Editing a nanobody against a ketosteroid isomerase-like protein

The target was a ketosteroid isomerase-like protein from Sphingobium boeckii: MPRLGFSCDQSILWRHSMRDAKAQEISDGILQMYRSRDAGFLAKMAADDFVFWDNVSVVEKTVDTIMTEFNQHVGQFESLDATPVRFEPLSDGFLLQYVVQGFVERDESAKDQHVCLIVRLKEGRIARIDEYCDSGG

The starting nanobody, numbered sequentially along its chain, was: EVQLVESGGGLVQAGGSLRLSCAASGSTSPSYGQRWYRQAPGKQRELVASIYYSGSTNYVDSVKGRFTISRDNAENTLYLQMNSLKPEDTAVYYCWDYVGFFPGFDYWGQGTQVTVSS

A model of the two together, with the target as the first chain:
Amino acid sequence: MPRLGFSCDQSILWRHSMRDAKAQEISDGILQMYRSRDAGFLAKMAADDFVFWDNVSVVEKTVDTIMTEFNQHVGQFESLDATPVRFEPLSDGFLLQYVVQGFVERDESAKDQHVCLIVRLKEGRIARIDEYCDSGG
Amino acid sequence: EVQLVESGGGLVQAGGSLRLSCAASGSTSPSYGQRWYRQAPGKQRELVASIYYSGSTNYVDSVKGRFTISRDNAENTLYLQMNSLKPEDTAVYYCWDYVGFFPGFDYWGQGTQVTVSS
């Protein structure tokens, strides 16, 4: 005979599983932006009050600004990829660590950049990205 | 593509002054983090001064009060005013510009030599 009423544990586990699956989907989409060289995924997933911040500029940016910057600079690479290192679901989003691998043929240089994102989700959309990276050598 | 070109280096006697310039071209994005670095022979490259998008600045202790970082947004040019120069300031000076995220992009200039004679 099934239990009357579901325990909070079962309901919590189901919601965590759905939340984790959505977070994983969004993290995969972020990584795919590098491979496709197209930031359109971010425009699709951004909440109305989306904010991007990074530790180098310390400036808050809109989704339109970061798409423009991505599209302006991504074309310099002959090859560009992003390799996940760590994904951790959080109660209101996720943490994603990855390495961006880029090669610029003009300079014959490879650029590997270690990135950590703390992403906040709201109703299945991206409300905030905090980016930590080391770009100063 | 973004290109950074430094100028204004040279030979100067101790106590003198120089103004370095770094002209940026090839980008329509604003610069979100700009810095001067220097590298003396046989030493690691070190940060000298930073200017943020907000206009806030930061300096390594050895140059505080003597060097001033600034930018002219209309001319898209970064400056380093160097006063009261010492022989220890002798180095190749590089400008650095951070223009992006996803991935965080940074660009380096070719460097300009500053030599301070005693």

Every structure, and every gain, loss or tie in binding, was a computational estimate rather than a measurement.

We began with Gly104→Ala and Phe105→His in the binder's CDR3. The starting design had no reliable placement on the target, so neither old residue had known contacts. When these edits went in, predicted affinity fell. The placement stayed uncertain, leaving no contacts to explain the drop.

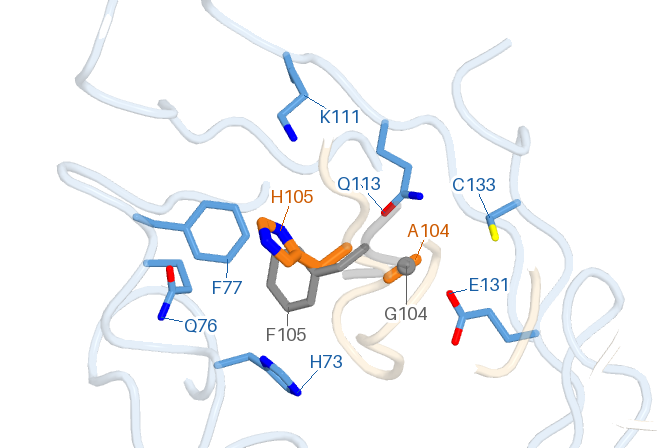
Phe105→His and Gly104→Ala with target His73, Phe77 and Lys111; in the close-ups, old side chains are gray, new ones orange and target residues blue. Throughout, dashed lines are the polar contacts of just the one model drawn; only those that persist from model to model count as bonds in the text.

Back on the starting design, Tyr98→Phe and Phe102→Asn changed two other CDR3 residues with unknown partners. With these introduced, computed affinity fell. Again the binder did not settle, and neither edit could be singled out.

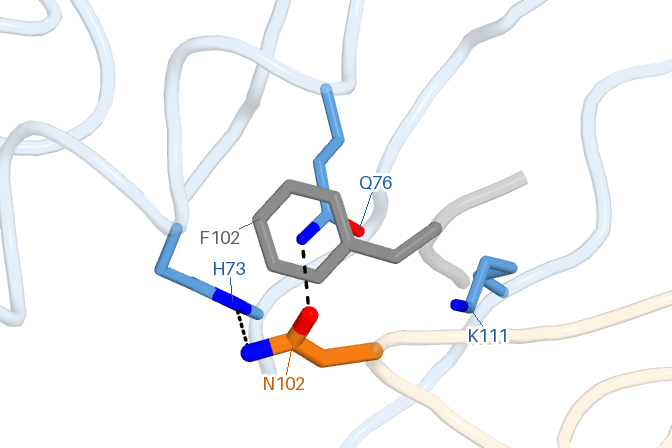
Phe102→Asn with target His73, Gln76 and Lys111, the old binder laid onto the new pose.

Next came Tyr53→Phe in CDR2 and Phe105→Arg in CDR3, still with no known contacts. When you put these into the binder, you got lower predicted affinity. The pose remained too doubtful to say why.

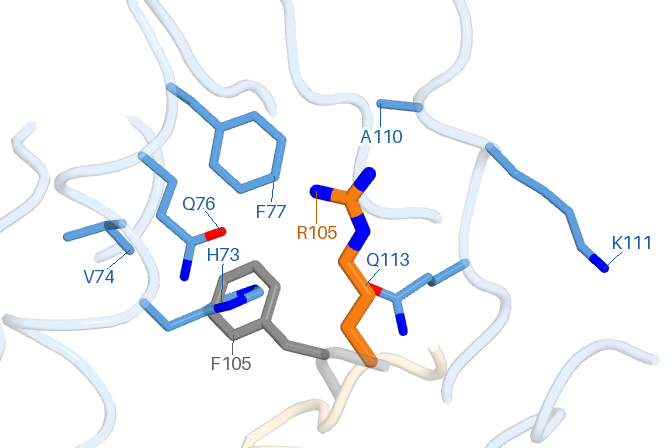
Phe105→Arg with target His73, Phe77, Lys111 and Gln113.

Ser27→Arg in CDR1 and Gly100→Ser in CDR3 also replaced residues whose partners were unknown. The binder bearing them was predicted to outperform the starting design, and became the best design so far. A credible pose now appeared, with Ser100 hydrogen-bonded to the target's Asp54 and Lys61, and Arg27 just brushing its His73. The new hydroxyl may have anchored CDR3, though the edits came as a pair.

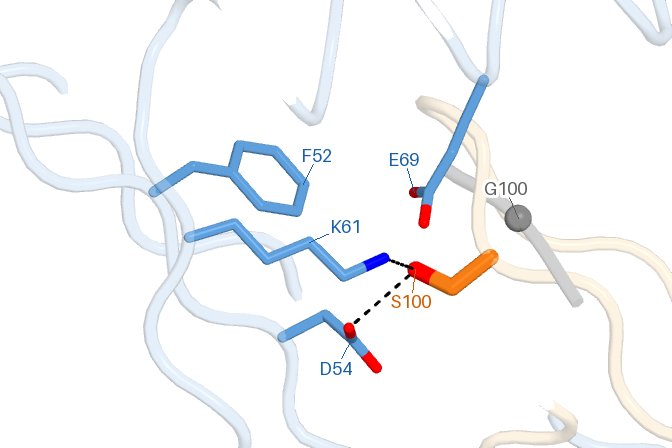
Gly100→Ser with target Phe52, Asp54, Lys61 and Glu69.

On that design we tried Ser29→Phe and Phe102→Asn. In CDR1, Ser29 had grazed the target's Glu69, Gln72 and His73. Phe102 had sat in a hydrophobic pocket lined by target residues including Ile30, Met33, Leu42, Phe52, Ile66 and Leu117. The prediction: a far worse binder. The pose became unreliable, plausibly because a small polar amide could not fill that pocket, although the added bulk at 29 may have contributed.

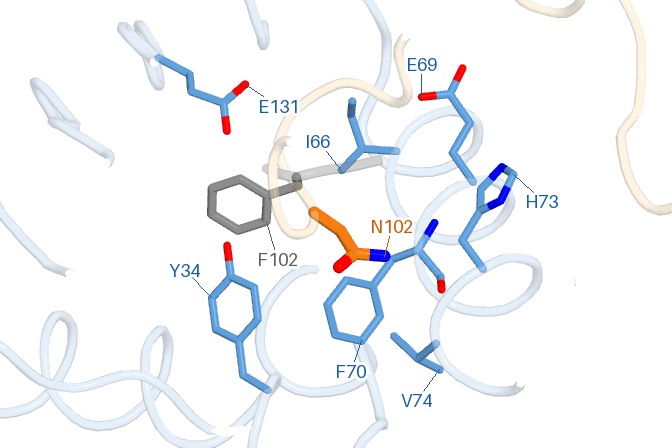
Phe102→Asn with target Tyr34, Ile66, Phe70 and His73.

Tyr32→Lys replaced a CDR1 ring that had rested on the target's Ser57, Val59, Lys61 and Glu69, and hydrogen-bonded to that glutamate. This variant showed poorer predicted binding, and again no dependable pose. A flexible lysine probably could not reproduce the ring's packing, and its charge may have been unwelcome beside Lys61.

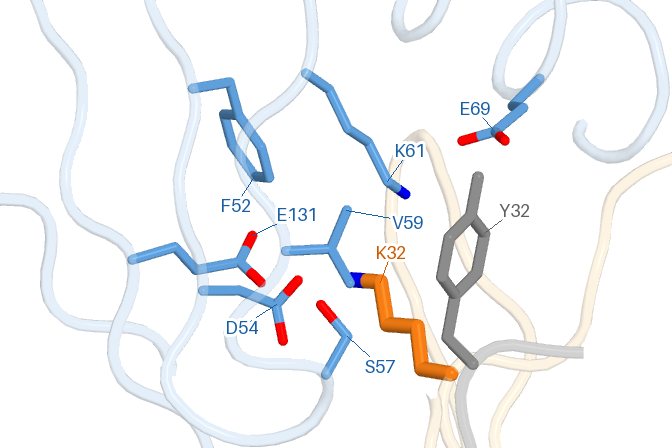
Tyr32→Lys with target Ser57, Val59, Lys61 and Glu69, the variant laid onto the earlier design's pose.

Then came Ser100→Leu with Phe105→Tyr. The serine had bonded to the target's Asp54 and Lys61, while the phenylalanine had lain against its Phe77, Val100, Lys111 and Gln113. It was a looser binder than the best design so far that emerged from the prediction. The pose moved, and Tyr105 found hydrogen bonds to the target's backbone. Leu100 packed against Asp54 and Lys61 without bonding to them, and covering charged groups with a hydrocarbon was a plausible cost.

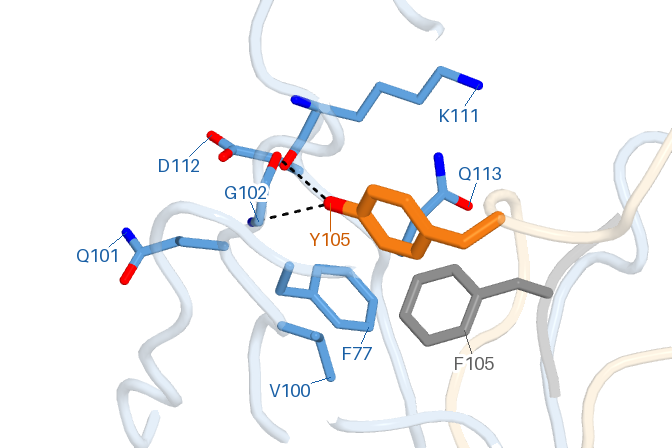
Phe105→Tyr with target Phe77, Gly102, Lys111 and Gln113.

Gly33→Ala in CDR1 and Tyr52→Leu in CDR2 changed residues that had made no lasting contact with the target. With both introduced, predicted affinity rose sharply, and this became the best design so far. Ala33 packed against the target's Val56, while Leu52 lightly touched Val56, Ser57 and Val58. Modest nonpolar side chains seemed to suit this valine-rich loop, but the credit could not be divided.

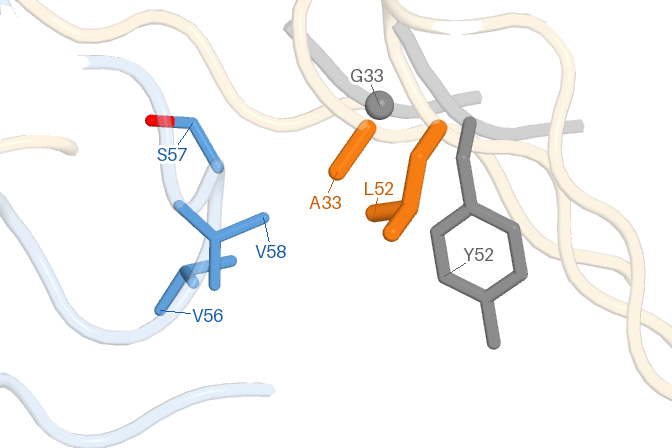
Tyr52→Leu and Gly33→Ala with target Val56, Ser57 and Val58.

From there we tried Leu52→Trp and Val99→Leu. Leu52 had skimmed that same loop, and Val99, in CDR3, had leaned on the target's His73. When these went into the binder, computed affinity fell steeply. Trp52 only grazed Val56, Leu99 lost its hold on the target, and the binder's Ser100 no longer bonded to Lys61. The extra bulk at either position may have unseated CDR3.

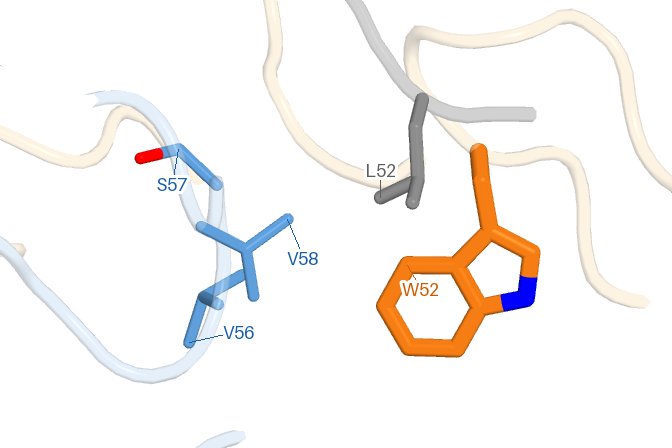
Leu52→Trp with target Val56, Ser57 and Val58.

Tyr32→Leu and Phe105→Trp altered the ring beside the target's Val59, Lys61 and Glu69, and the ring against its Phe77, Val100, Lys111 and Gln113. The binder bearing them was predicted to fall far short of the best design so far. Trp105 kept its predecessor's partners and added the target's Asp112, but Leu32 lost Val59 and Glu69. Together with the lysine result, this suggested a need for a ring at 32, without clearing the tryptophan.

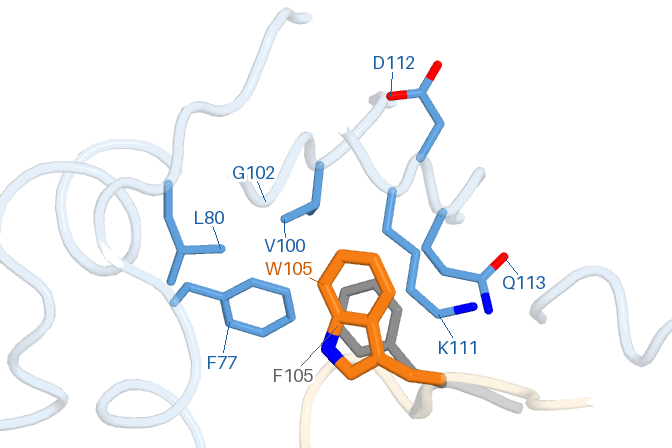
Phe105→Trp with target Phe77, Val100, Lys111, Asp112 and Gln113.

Ser100→Gly, on its own, removed the hydroxyl that was then bonded to the target's Lys61. The computed result: a much worse binder. Glycine hardly reached Lys61, and the binder's Phe101 and Phe102 exchanged some of their packing partners. Since neither glycine nor leucine offered a side-chain hydrogen bond, the serine likely helped hold the loop in position.

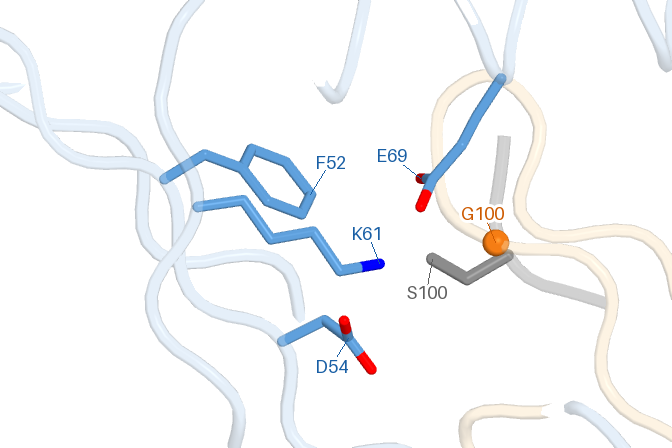
Ser100→Gly with target Phe52, Asp54, Lys61 and Glu69.

Trp96→Ser took away a large ring at the base of CDR3 that had packed on the target's Ser135 and Gly136. The variant showed better predicted binding and became the best design so far. Ser96 itself made no steady contact, but the binder shifted. Its Arg27 formed a salt bridge with the target's Glu69, and its Val2 and Gly26 reached Gln72, while Tyr32 gave up its hydrogen bond to Glu69. The tryptophan may have been blocking a better fit.

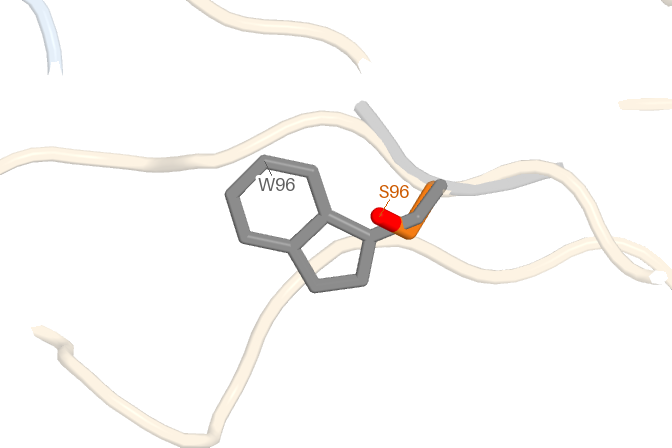
Trp96→Ser, the old binder laid onto the new pose, with no target residue close enough to be drawn.

Arg35→Leu then replaced a CDR1 side chain that had hydrogen-bonded to the backbone of the target's Ser135. It was a far looser binder that the prediction returned. Leu35 had no lasting contact, and the binder also lost Arg27's salt bridge and Ala33's packing on Val56. The long, polar arginine probably steadied the whole arrangement.

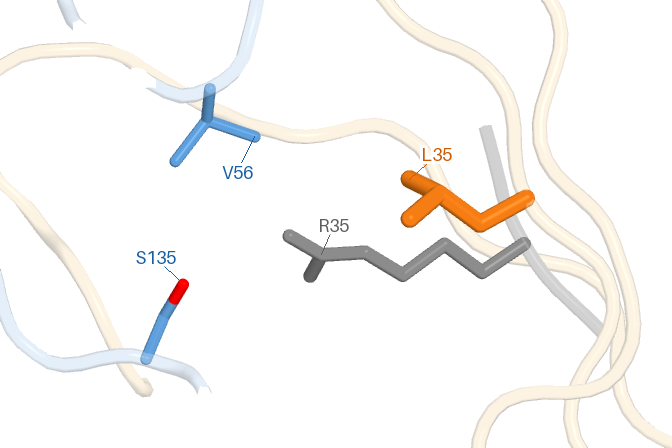
Arg35→Leu with target Val56 and Ser135.

Phe105→Tyr came next, this time alone. The old ring had packed on the target's Phe77, Val100, Gly102, Lys111 and Gln113, and its backbone had bonded to His73 and Gln76. With the tyrosine introduced, predicted affinity held about steady, so phenylalanine stayed. Tyr105 gained hydrogen bonds to the backbone of the target's Val100, Gly102 and Lys111, but the binder's Gly104 and Gly109 lost their bonds to Lys111 and Arg106. Gains and losses apparently balanced.

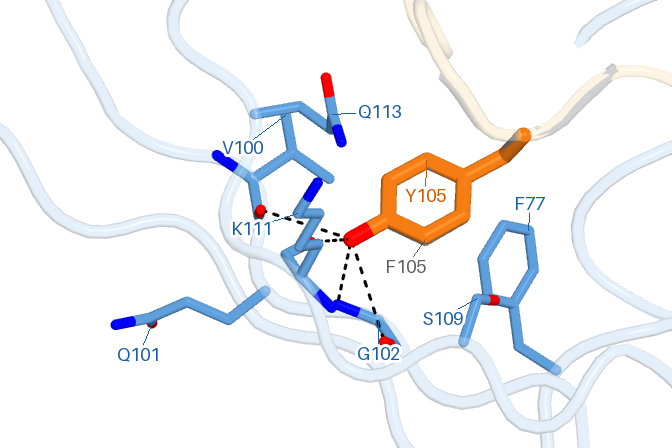
Phe105→Tyr with target Phe77, Val100, Gly102 and Lys111.

Gly26→Asn and Phe105→Leu changed that same ring and a CDR1 glycine whose backbone had bonded to the target's Gln72. When you put these into the binder, you saw a large fall in predicted affinity. Asn26 kept the backbone bond, but Leu105 lost the target's Gln76, Gly102 and Lys111, and Arg27's salt bridge disappeared. Leucine may have underfilled the site, though asparagine could also have strained CDR1.

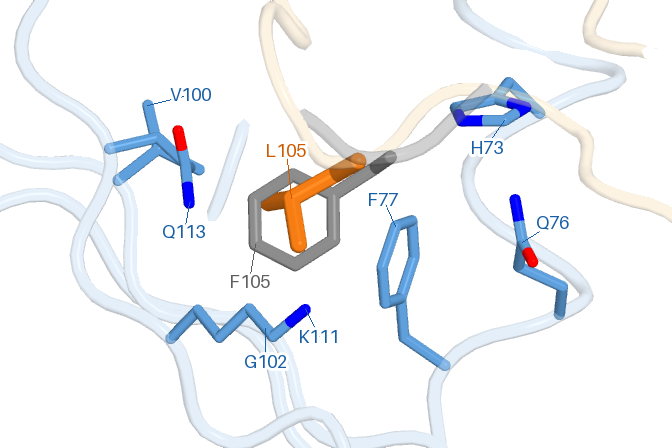
Phe105→Leu with target His73, Gln76, Phe77, Val100 and Gln113.

The best design overall carried Ser27→Arg, Gly33→Ala, Tyr52→Leu, Trp96→Ser and Gly100→Ser. It had a well-defined modelled interface and was predicted to bind far better than the start. Its sequence was: EVQLVESGGGLVQAGGSLRLSCAASGRTSPSYAQRWYRQAPGKQRELVASILYSGSTNYVDSVKGRFTISRDNAENTLYLQMNSLKPEDTAVYYCSDYVSFFPGFDYWGQGTQVTVSS

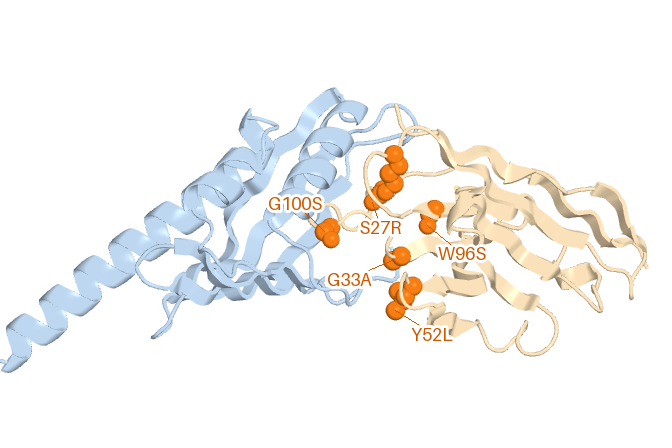
The final complex, with the target pale blue, the binder pale orange and side chains that differ from the start as orange spheres.

So what did this target want? The predictions favored an aromatic CDR3. In the final pose, the binder's Phe101 occupied the pocket around the target's Met33, Leu42, Phe52 and Leu117, while Phe102 lay against Tyr34, Phe70 and Phe77. Position 105 covered the target's Phe77 and Val100 about equally well with phenylalanine or tyrosine.

Around that core, the predictions favored a small hydroxyl at binder position 100 for the target's Asp54 and Lys61, arginine at 35 for the Ser135 backbone, and tyrosine at 32 against Val59 and Lys61. A small residue at 96 seemed to let Arg27 reach the target's Glu69, and alanine at 33 with leucine at 52 suited the Val56 loop. The predictions argued against removing the polar groups at 35 and 100, losing the ring at 32, or keeping tryptophan at 96. Less certainly, because those edits came in pairs, they also disfavored extra bulk at 52 and 99, asparagine at 102, and anything tried at 105 other than phenylalanine or tyrosine.